The target is the chemotaxis protein CheA from Aquisphaera, possibly a single domain of it: MAVSDANSDMFREMFFEEARELLETLDSGLSGDGPPGDSPKRWDPVYRAAHSLKGAAAMVGLAGISQQALAMEKALGQLRTGAAAWGAEISQSLGGQRARLVELIDDEEKRFRAP

The starting binder is a nanobody (VHH): QVQLQESGGGLVQAGGSLRLSCAASGSEFPSYLLGWYRQAPGKQREFVAISFLSRTSYAGSVKGRFTISRDNAKNTVYLQMNSLEPEDTAVYYCNVRLGTDDYWGQGTQVTVSA

Here is the predicted structure of the unmutated complex.
Amino acid sequence: MAVSDANSDMFREMFFEEARELLETLDSGLSGDGPPGDSPKRWDPVYRAAHSLKGAAAMVGLAGISQQALAMEKALGQLRTGAAAWGAEISQSLGGQRARLVELIDDEEKRFRAP
Amino acid sequence: QVQLQESGGGLVQAGGSLRLSCAASGSEFPSYLLGWYRQAPGKQREFVAISFLSRTSYAGSVKGRFTISRDNAKNTVYLQMNSLEPEDTAVYYCNVRLGTDDYWGQGTQVTVSA
């Protein structure tokens, strides 16, 4: 038995509200020298934010957002494990990916709220 | 893929309370879009409450009386039902939505007598 269309609108409303908080976590974590701390585990909260965006977008059927969040999750995973180090190239790449993620989320929210 | 099992239903007098539980399988439970729905005889299944990440939402007819909550460590979602009325009589179903797929439990009967 499928969930009704009215419930789908509610699910997406909840997604967009949560997404704003998760994007704030990504923005804060990608600023300057990265999150506080002196081990790769300092990236855990930023990694988890991307992971949450990926999962939540998939749950509400926003595949483009989920795919962009997955790309960020992978890069943050490398930072989280110490396989990569924070530096100019990775900072610029993740900054661009965050900007793309913001565009995708804004576009979908605009469509969702259009009359 | 997701197995759901409800419990906690029963017969209660109007004004009473019940707490429903739903145990879910799967390692992605913290990300699940979890819901409670109900179906009275001869009616369509209707939305009751939903929990998604840090957010919750309720049908207008139950707002203020019902509370959904979850325990991610136990892979369990709850529905606390207070101030029950005969109109709340229904089979209550736990639901998980994964993309476009819905997974349902077998349901638990709640009967509210006048």

The site is mostly helical. Target residues Met10, Phe11, Met14, Phe15, Ala56, Met59 and Val60 form a hydrophobic patch, with the acidic Glu17, Glu18 and Glu21 alongside. The binder's CDR2 loop reaches both areas, CDR1 and CDR3 meet target Phe11 and Met59, and CDR3 and the framework touch the target's N-terminus. Residues are numbered sequentially along each chain, not by an antibody scheme.

All structures and effects on binding here are computed predictions, not measurements. Each mutant is made from the best design so far, the incumbent, and compared with it.

Q: What does D102A, in CDR3, do?

A: Predicted affinity is about unchanged, and the starting design stays. Binder Asp102 rests against target Val3 and hydrogen-bonds to its backbone, whereas alanine makes no lasting contact. That link appears dispensable.

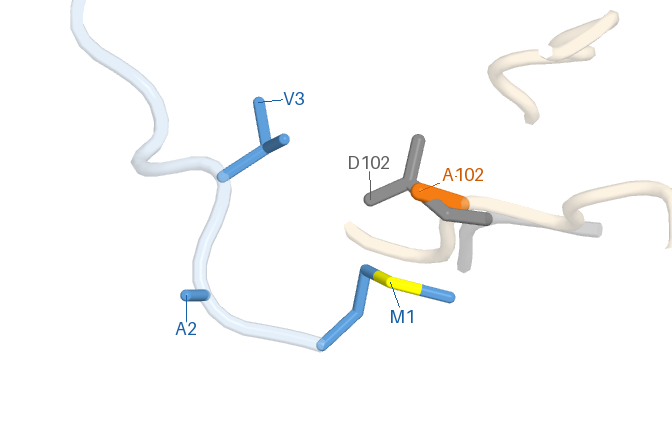
D102A beside target Met1, Ala2 and Val3, with the old side chain gray, the new one orange and target residues blue. Each close-up shows one of several predicted models, with close polar atoms joined by dashes; the text counts only contacts that most of the models share.

Q: How does G99Y/D102M, both in CDR3, fare?

A: It ranks about level with the incumbent and is not kept. Binder Tyr99 lies against target Ala58, which glycine only grazes, but Met102 and framework Tyr37 are both out of touch with target Val3. The gain and losses may cancel, or each may matter little.

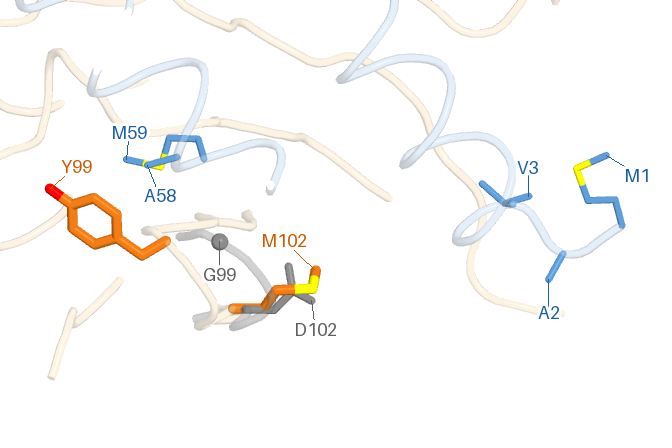
G99Y/D102M with target Met1, Ala2, Val3, Ala58 and Met59.

Q: What comes of S31F, in CDR1?

A: It is predicted to strengthen binding, and the mutant becomes the incumbent. Binder Ser31 only brushes target Met59, while phenylalanine covers target His51, Ser52, Gly55 and Met59. Binder Glu28 and Leu33 also gain contact with that methionine. Glycine leaves a helix surface open, so the ring probably finds room to bury itself over target Gly55.

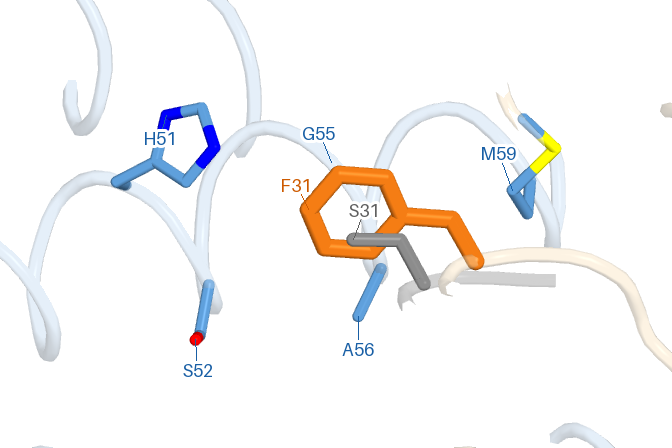
S31F with target His51, Ser52, Gly55, Ala56 and Met59.

Q: What about S51D, in CDR2?

A: This mutant ranks lower and is dropped. Binder Ser51 lightly touches target Phe11 and Met14, and aspartate holds neither. Binder Phe31 also loses target Gly55 and Met59, and binder Glu28 loses that methionine too. A charge beside the hydrophobic patch may shift how the loops sit.

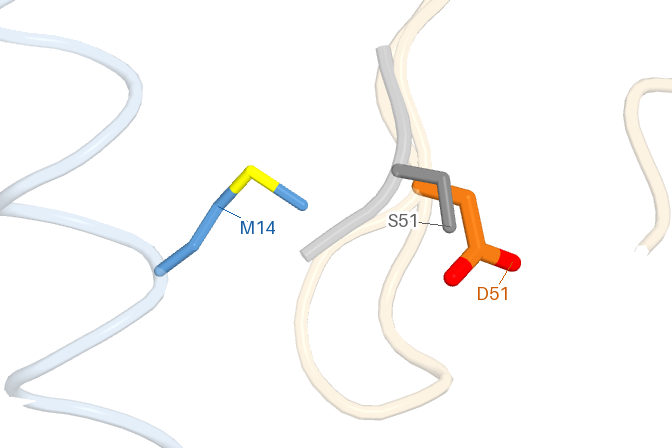
S51D with target Met14.

Q: How does L53G/D102N, in CDR2 and CDR3, compare?

A: Predicted affinity decreases, so the incumbent stays. Binder Leu53 normally lies against target Glu18 and Ala56, and binder Asp102 against target Val3. The mutant cannot be placed reliably, leaving its contacts unknown. Since position 102 tolerates other changes, loss of the leucine is the likelier cause, though it is not tested alone.

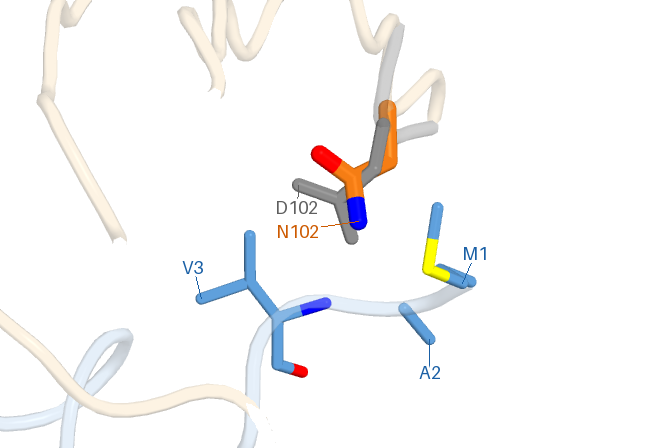
D102N with target Met1, Ala2 and Val3, the mutant superimposed on the earlier design's pose.

Q: What is the effect of L34K, in CDR1?

A: It is predicted to destabilize the complex and is discarded. Binder Leu34 only skims target Phe11, and the mutant has no dependable binding geometry, so contacts explain little. The leucine may support the nanobody's own core, where a charge would be costly.

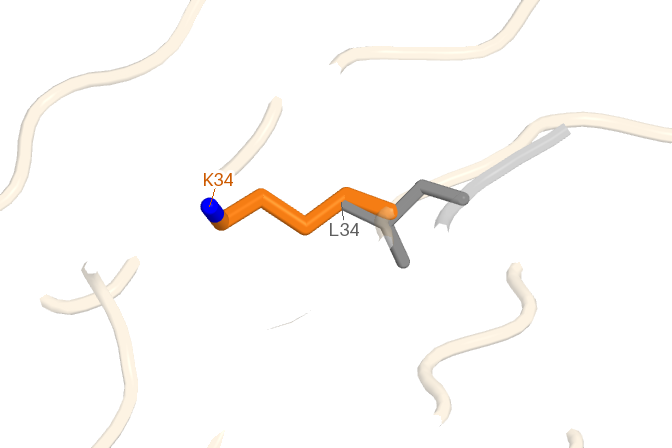
L34K, with no target residue near enough to draw.

Q: Where does E28N/F52Y, in CDR1 and CDR2, rank?

A: It ranks far lower, and neither mutation is kept. In the incumbent, Glu28 touches target Met59, and Phe52 sits among target Met14, Phe15, Ala56 and Val60. The mutant's placement is uncertain. Burying a tyrosine hydroxyl in that nonpolar pocket could be expensive, but the two mutations' effects cannot be separated.

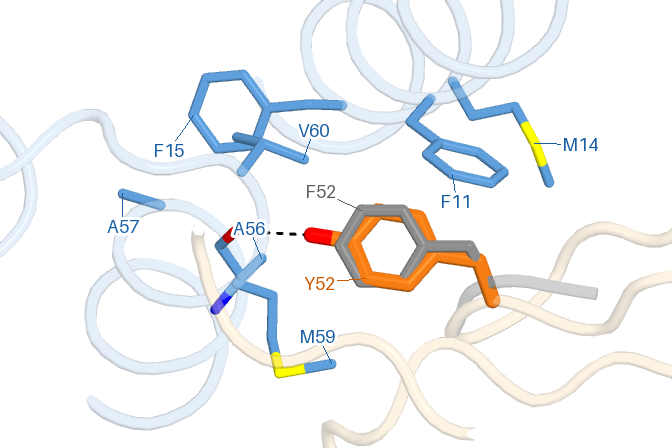
F52Y with target Phe11, Met14, Phe15, Ala56, Ala57, Met59 and Val60.

Q: What happens with F52L/R97Y, in CDR2 and CDR3?

A: Predicted affinity hardly moves, and the incumbent stands. Binder Leu52 keeps target Met14 and Phe15 but not Ala56 or Val60. Binder Tyr97 keeps target Phe11 and meets Ser4, giving up arginine's contact with Val3 and hydrogen bond to Ser8. Binder Tyr32 replaces Glu28 against target Met59. Leucine seems to fill enough of the pocket, at least in this pairing.

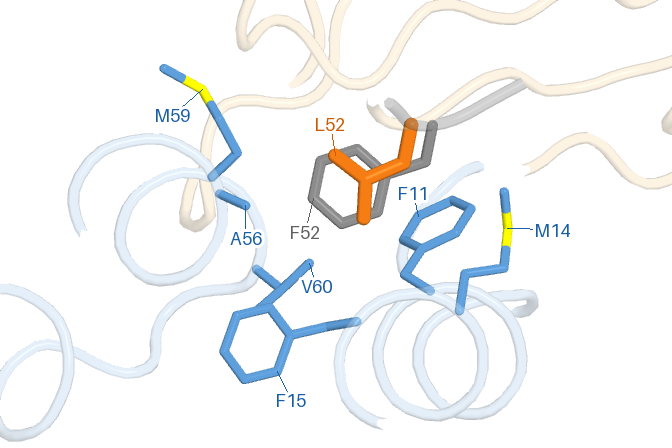
F52L with target Phe11, Met14, Phe15, Ala56, Met59 and Val60.

Q: And R55Y/R97Y, in the same two loops?

A: The pair is predicted to weaken binding greatly and is rejected. Binder Arg55 lies along target Met14 and Glu17, hydrogen-bonds to the Glu17 backbone and forms salt bridges with Glu18 and Glu21. No trustworthy pose emerges for the mutant. R97Y is tolerated in the previous mutant, which points to the lost positive charge at 55.

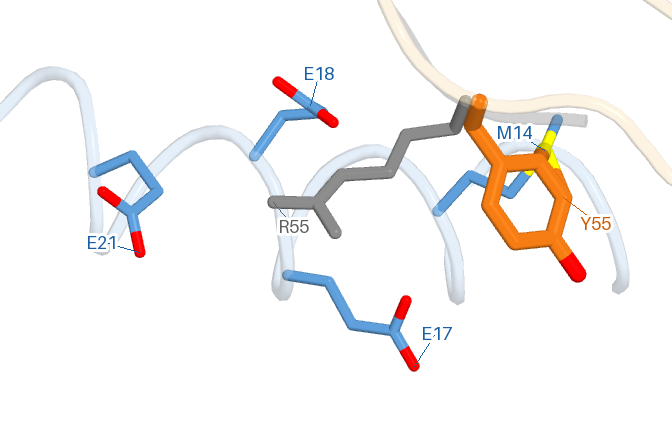
R55Y with target Met14, Glu17, Glu18 and Glu21.

Q: What does F52V, in CDR2, do?

A: It ranks lower and is set aside. How this mutant sits on the target is unclear. Valine is shorter than phenylalanine or leucine and branches close to the backbone, so it may not reach target Met14 and Phe15 as they both do.

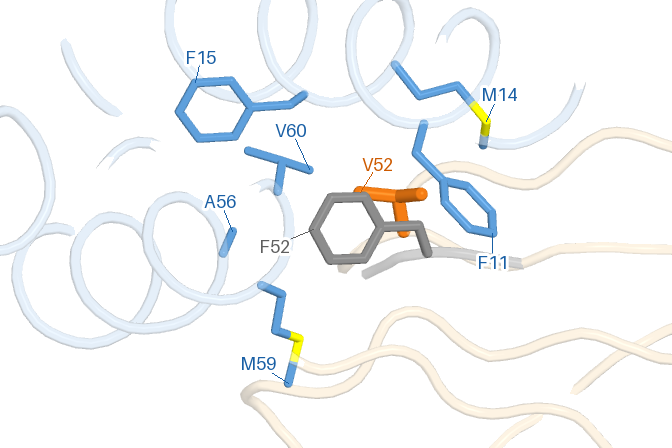
F52V with target Phe11, Met14, Phe15, Ala56, Met59 and Val60.

Q: How does S57L, in CDR2, fare?

A: Predicted affinity decreases, and serine stays. Binder Leu57 presses against target Met10 and Met14, which serine only grazes. However, binder Ile50 loses target Met10, and target Met59 loses both its contact with binder Glu28 and its backbone hydrogen bond to binder Gly99. The new packing seems to come at the expense of existing contacts.

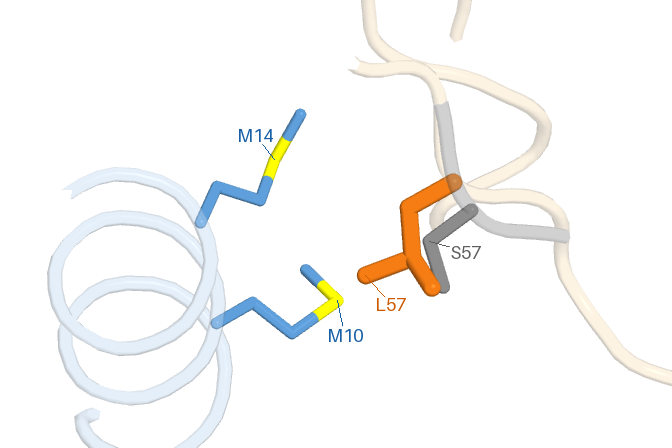
S57L with target Met10 and Met14.

Q: What follows from S54D, in CDR2?

A: The ranking is about the same, and the mutation is not adopted. Binder Ser54 hydrogen-bonds to target Glu18, while aspartate puts a negative charge beside it. That would usually carry a penalty, so the contacts do not explain the result.

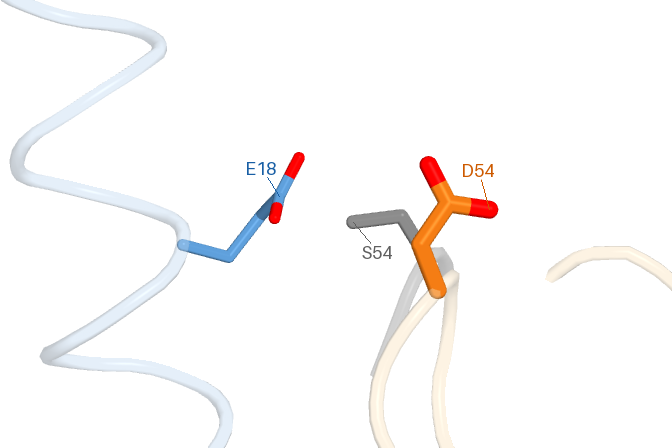
S54D with target Glu18.

Q: What does R97Y, in CDR3, do alone?

A: It leaves predicted affinity much as it is, so arginine stays. Binder Tyr97 again retains target Phe11 and trades Val3 and Ser8 for Ser4, while binder Glu28 loses target Met59. This supports R55Y as the source of the large drop in R55Y/R97Y, and suggests that F52L is roughly neutral.

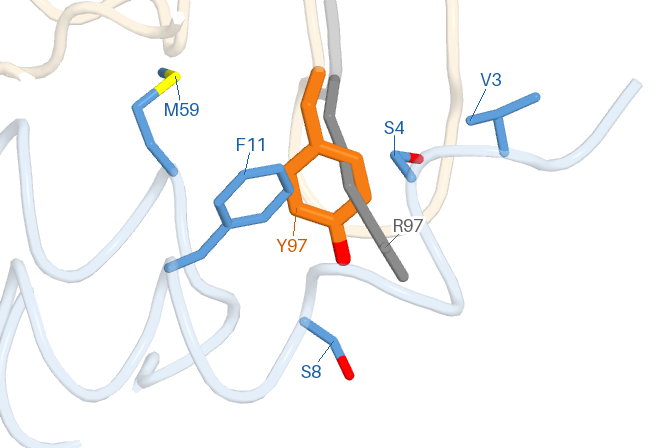
R97Y with target Val3, Ser4, Ser8, Phe11 and Met59.

Q: How does S54R/R55D, both in CDR2, compare?

A: It is predicted to destabilize the complex severely and is dropped. The mutations replace the binder serine that bonds to target Glu18 and the arginine that bridges Glu18 and Glu21, and no reliable arrangement is found. Aspartate probably repels these glutamates, and an arginine one position earlier does not appear to compensate.

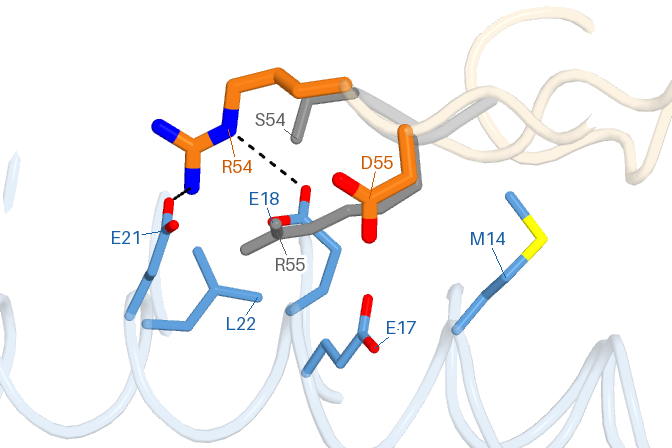
S54R/R55D with target Met14, Glu17, Glu18, Glu21 and Leu22.

Q: What about L53K, in CDR2?

A: The mutant ranks lower, so leucine remains. Binder Lys53 still touches target Glu18, without a salt bridge, and exchanges contact with target Ala56 for a hydrogen bond to target Ser52. Binder Ser54 loses its bond to target Glu18, and binder Glu28 and Phe52 lose target Met59 and Val60, respectively. Together with L53G/D102N, this suggests that position 53 suits nonpolar bulk.

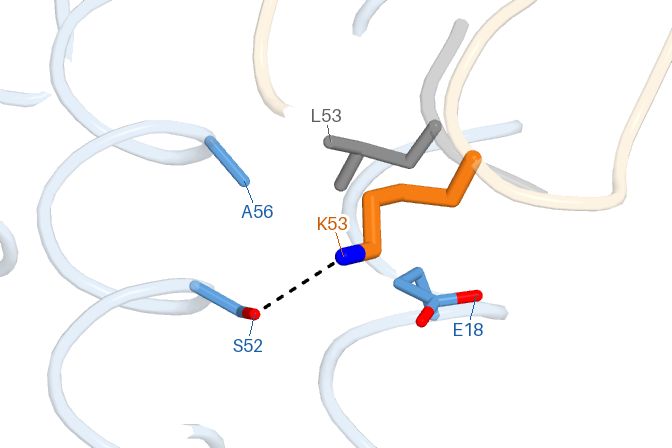
L53K with target Glu18, Ser52 and Ala56.

Q: What is the effect of P30E, in CDR1?

A: Predicted affinity increases, and P30E joins S31F in the incumbent. Binder Pro30 has no persistent target contact, and glutamate only just reaches target His51, too little to explain the gain. Replacing proline may let the loop settle differently, or the carboxylate may be weakly drawn to the histidine.

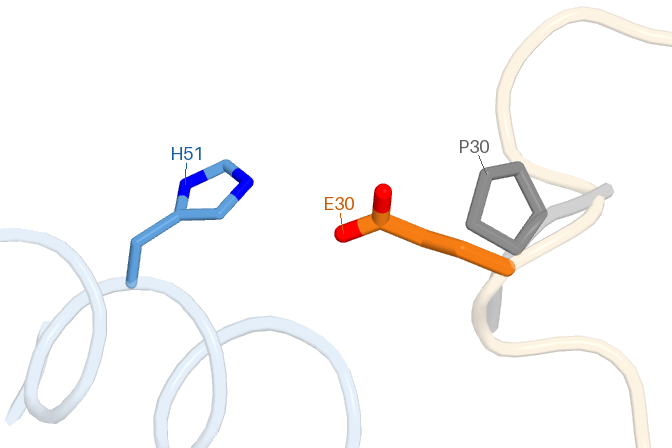
P30E with target His51.

Q: Where does L34G, in CDR1, rank?

A: It ranks far lower and is discarded. Glycine gives up the leucine's faint contact with target Phe11. Binder Glu30 gains a hydrogen bond to target His51, but binder Phe31 loses target Met59, binder Phe52 loses target Phe11, and binder Arg97 loses a hydrogen bond to the backbone of target Ser4. Losses in all three loops suggest a structural role for Leu34, consistent with L34K.

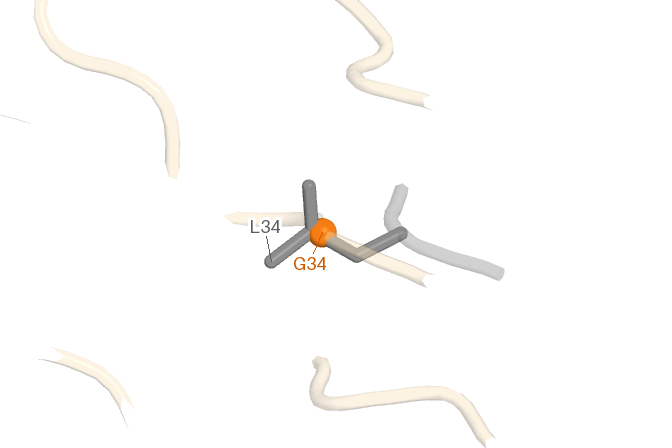
L34G, with no target residue close enough to show.

Q: What happens with L33I/S57R, in CDR1 and CDR2?

A: The pair is predicted to strengthen binding, and both mutations enter the incumbent. Binder Ile33 keeps target Phe11 but releases Met59. Binder Arg57 lies across target Met10 and Met14 and forms a salt bridge with Glu17. Elsewhere, binder Glu30 hydrogen-bonds to target His51, and binder Phe52 and Asp102 gain target Met59 and Ala2, respectively.

As with S57L, binder Ile50 loses target Met10 and binder Gly99 loses its backbone bond to target Met59. The salt bridge, which leucine cannot make, may account for the different outcome, but neither mutation is tested alone.

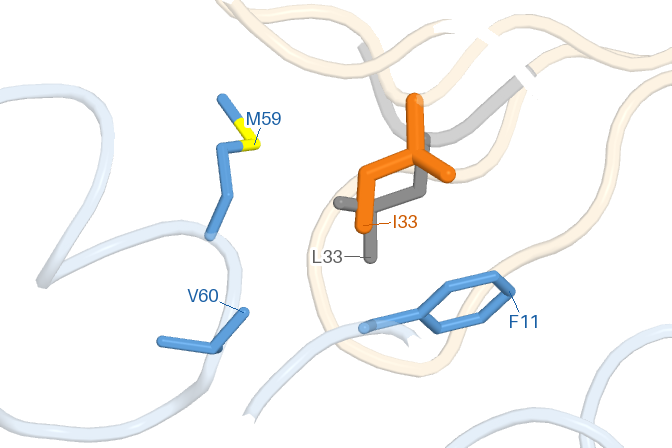
L33I with target Phe11, Met59 and Val60.

Q: How does R97Y/G99L, both in CDR3, fare?

A: It ranks about even, and the incumbent stays. Binder Arg97 now contacts target Ser4, Asp5 and Phe11, with a hydrogen bond to the first and a salt bridge to the second. Tyrosine keeps only the packing against Ser4 and Phe11, while binder Leu99 brushes target Ala58 and Met59, adding little over glycine. The arginine's polar links seem to matter little, perhaps because water competes for them.

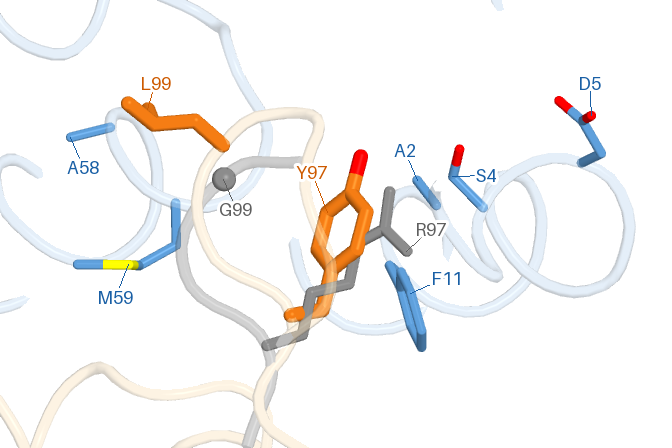
R97Y/G99L with target Ala2, Ser4, Asp5, Phe11, Ala58 and Met59.

The best design overall carries P30E/S31F/L33I/S57R. It ranks far higher than the start, and its interface is predicted with confidence.

Its sequence is: QVQLQESGGGLVQAGGSLRLSCAASGSEFEFYILGWYRQAPGKQREFVAISFLSRTRYAGSVKGRFTISRDNAKNTVYLQMNSLEPEDTAVYYCNVRLGTDDYWGQGTQVTVSA

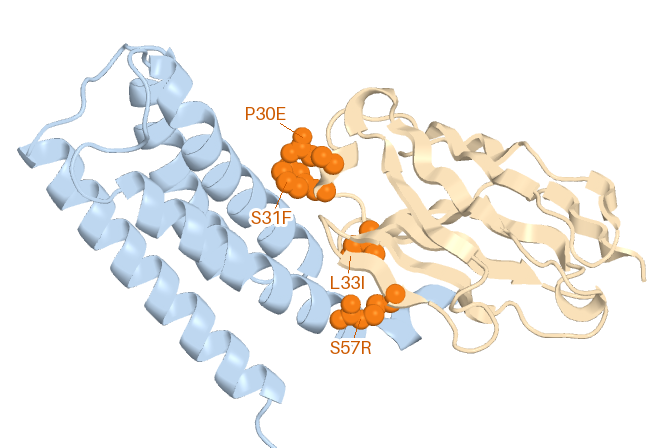
The whole final complex, with the target pale blue, the binder pale orange and the side chains that differ from the start as orange spheres.

Against this target, the predictions favor a binder that covers the hydrophobic patch and brings positive charge to the glutamates beside it. On the patch, they favor phenylalanine at binder position 31, over target His51, Ser52, Gly55 and Met59, and a sizeable nonpolar side chain at 52, phenylalanine or probably leucine, against target Met14 and Phe15. Binder Leu53 is worth keeping, and Ile33, Phe47, Ile50 and Leu98 complete the nonpolar cover.

On the acidic side, they favor binder Arg55, facing target Glu18 and Glu21, and binder Arg57, facing target Glu17, though the latter's benefit is seen only alongside Ile33. Arginine plausibly suits both positions because its long stem can rest on methionine while its charged tip reaches a glutamate. Glutamate is also preferred to proline at binder position 30, near target His51.

Binder positions 97, 99 and 102 accept several substitutions without predicted gain, and 54 accepts aspartate. The predictions argue against replacing binder Arg55 or Leu34, and against aspartate at 51, valine at 52, lysine at 53 and leucine at 57. Tyrosine at 52 and glycine at 53 are also suspect, although each appears only in a double mutant.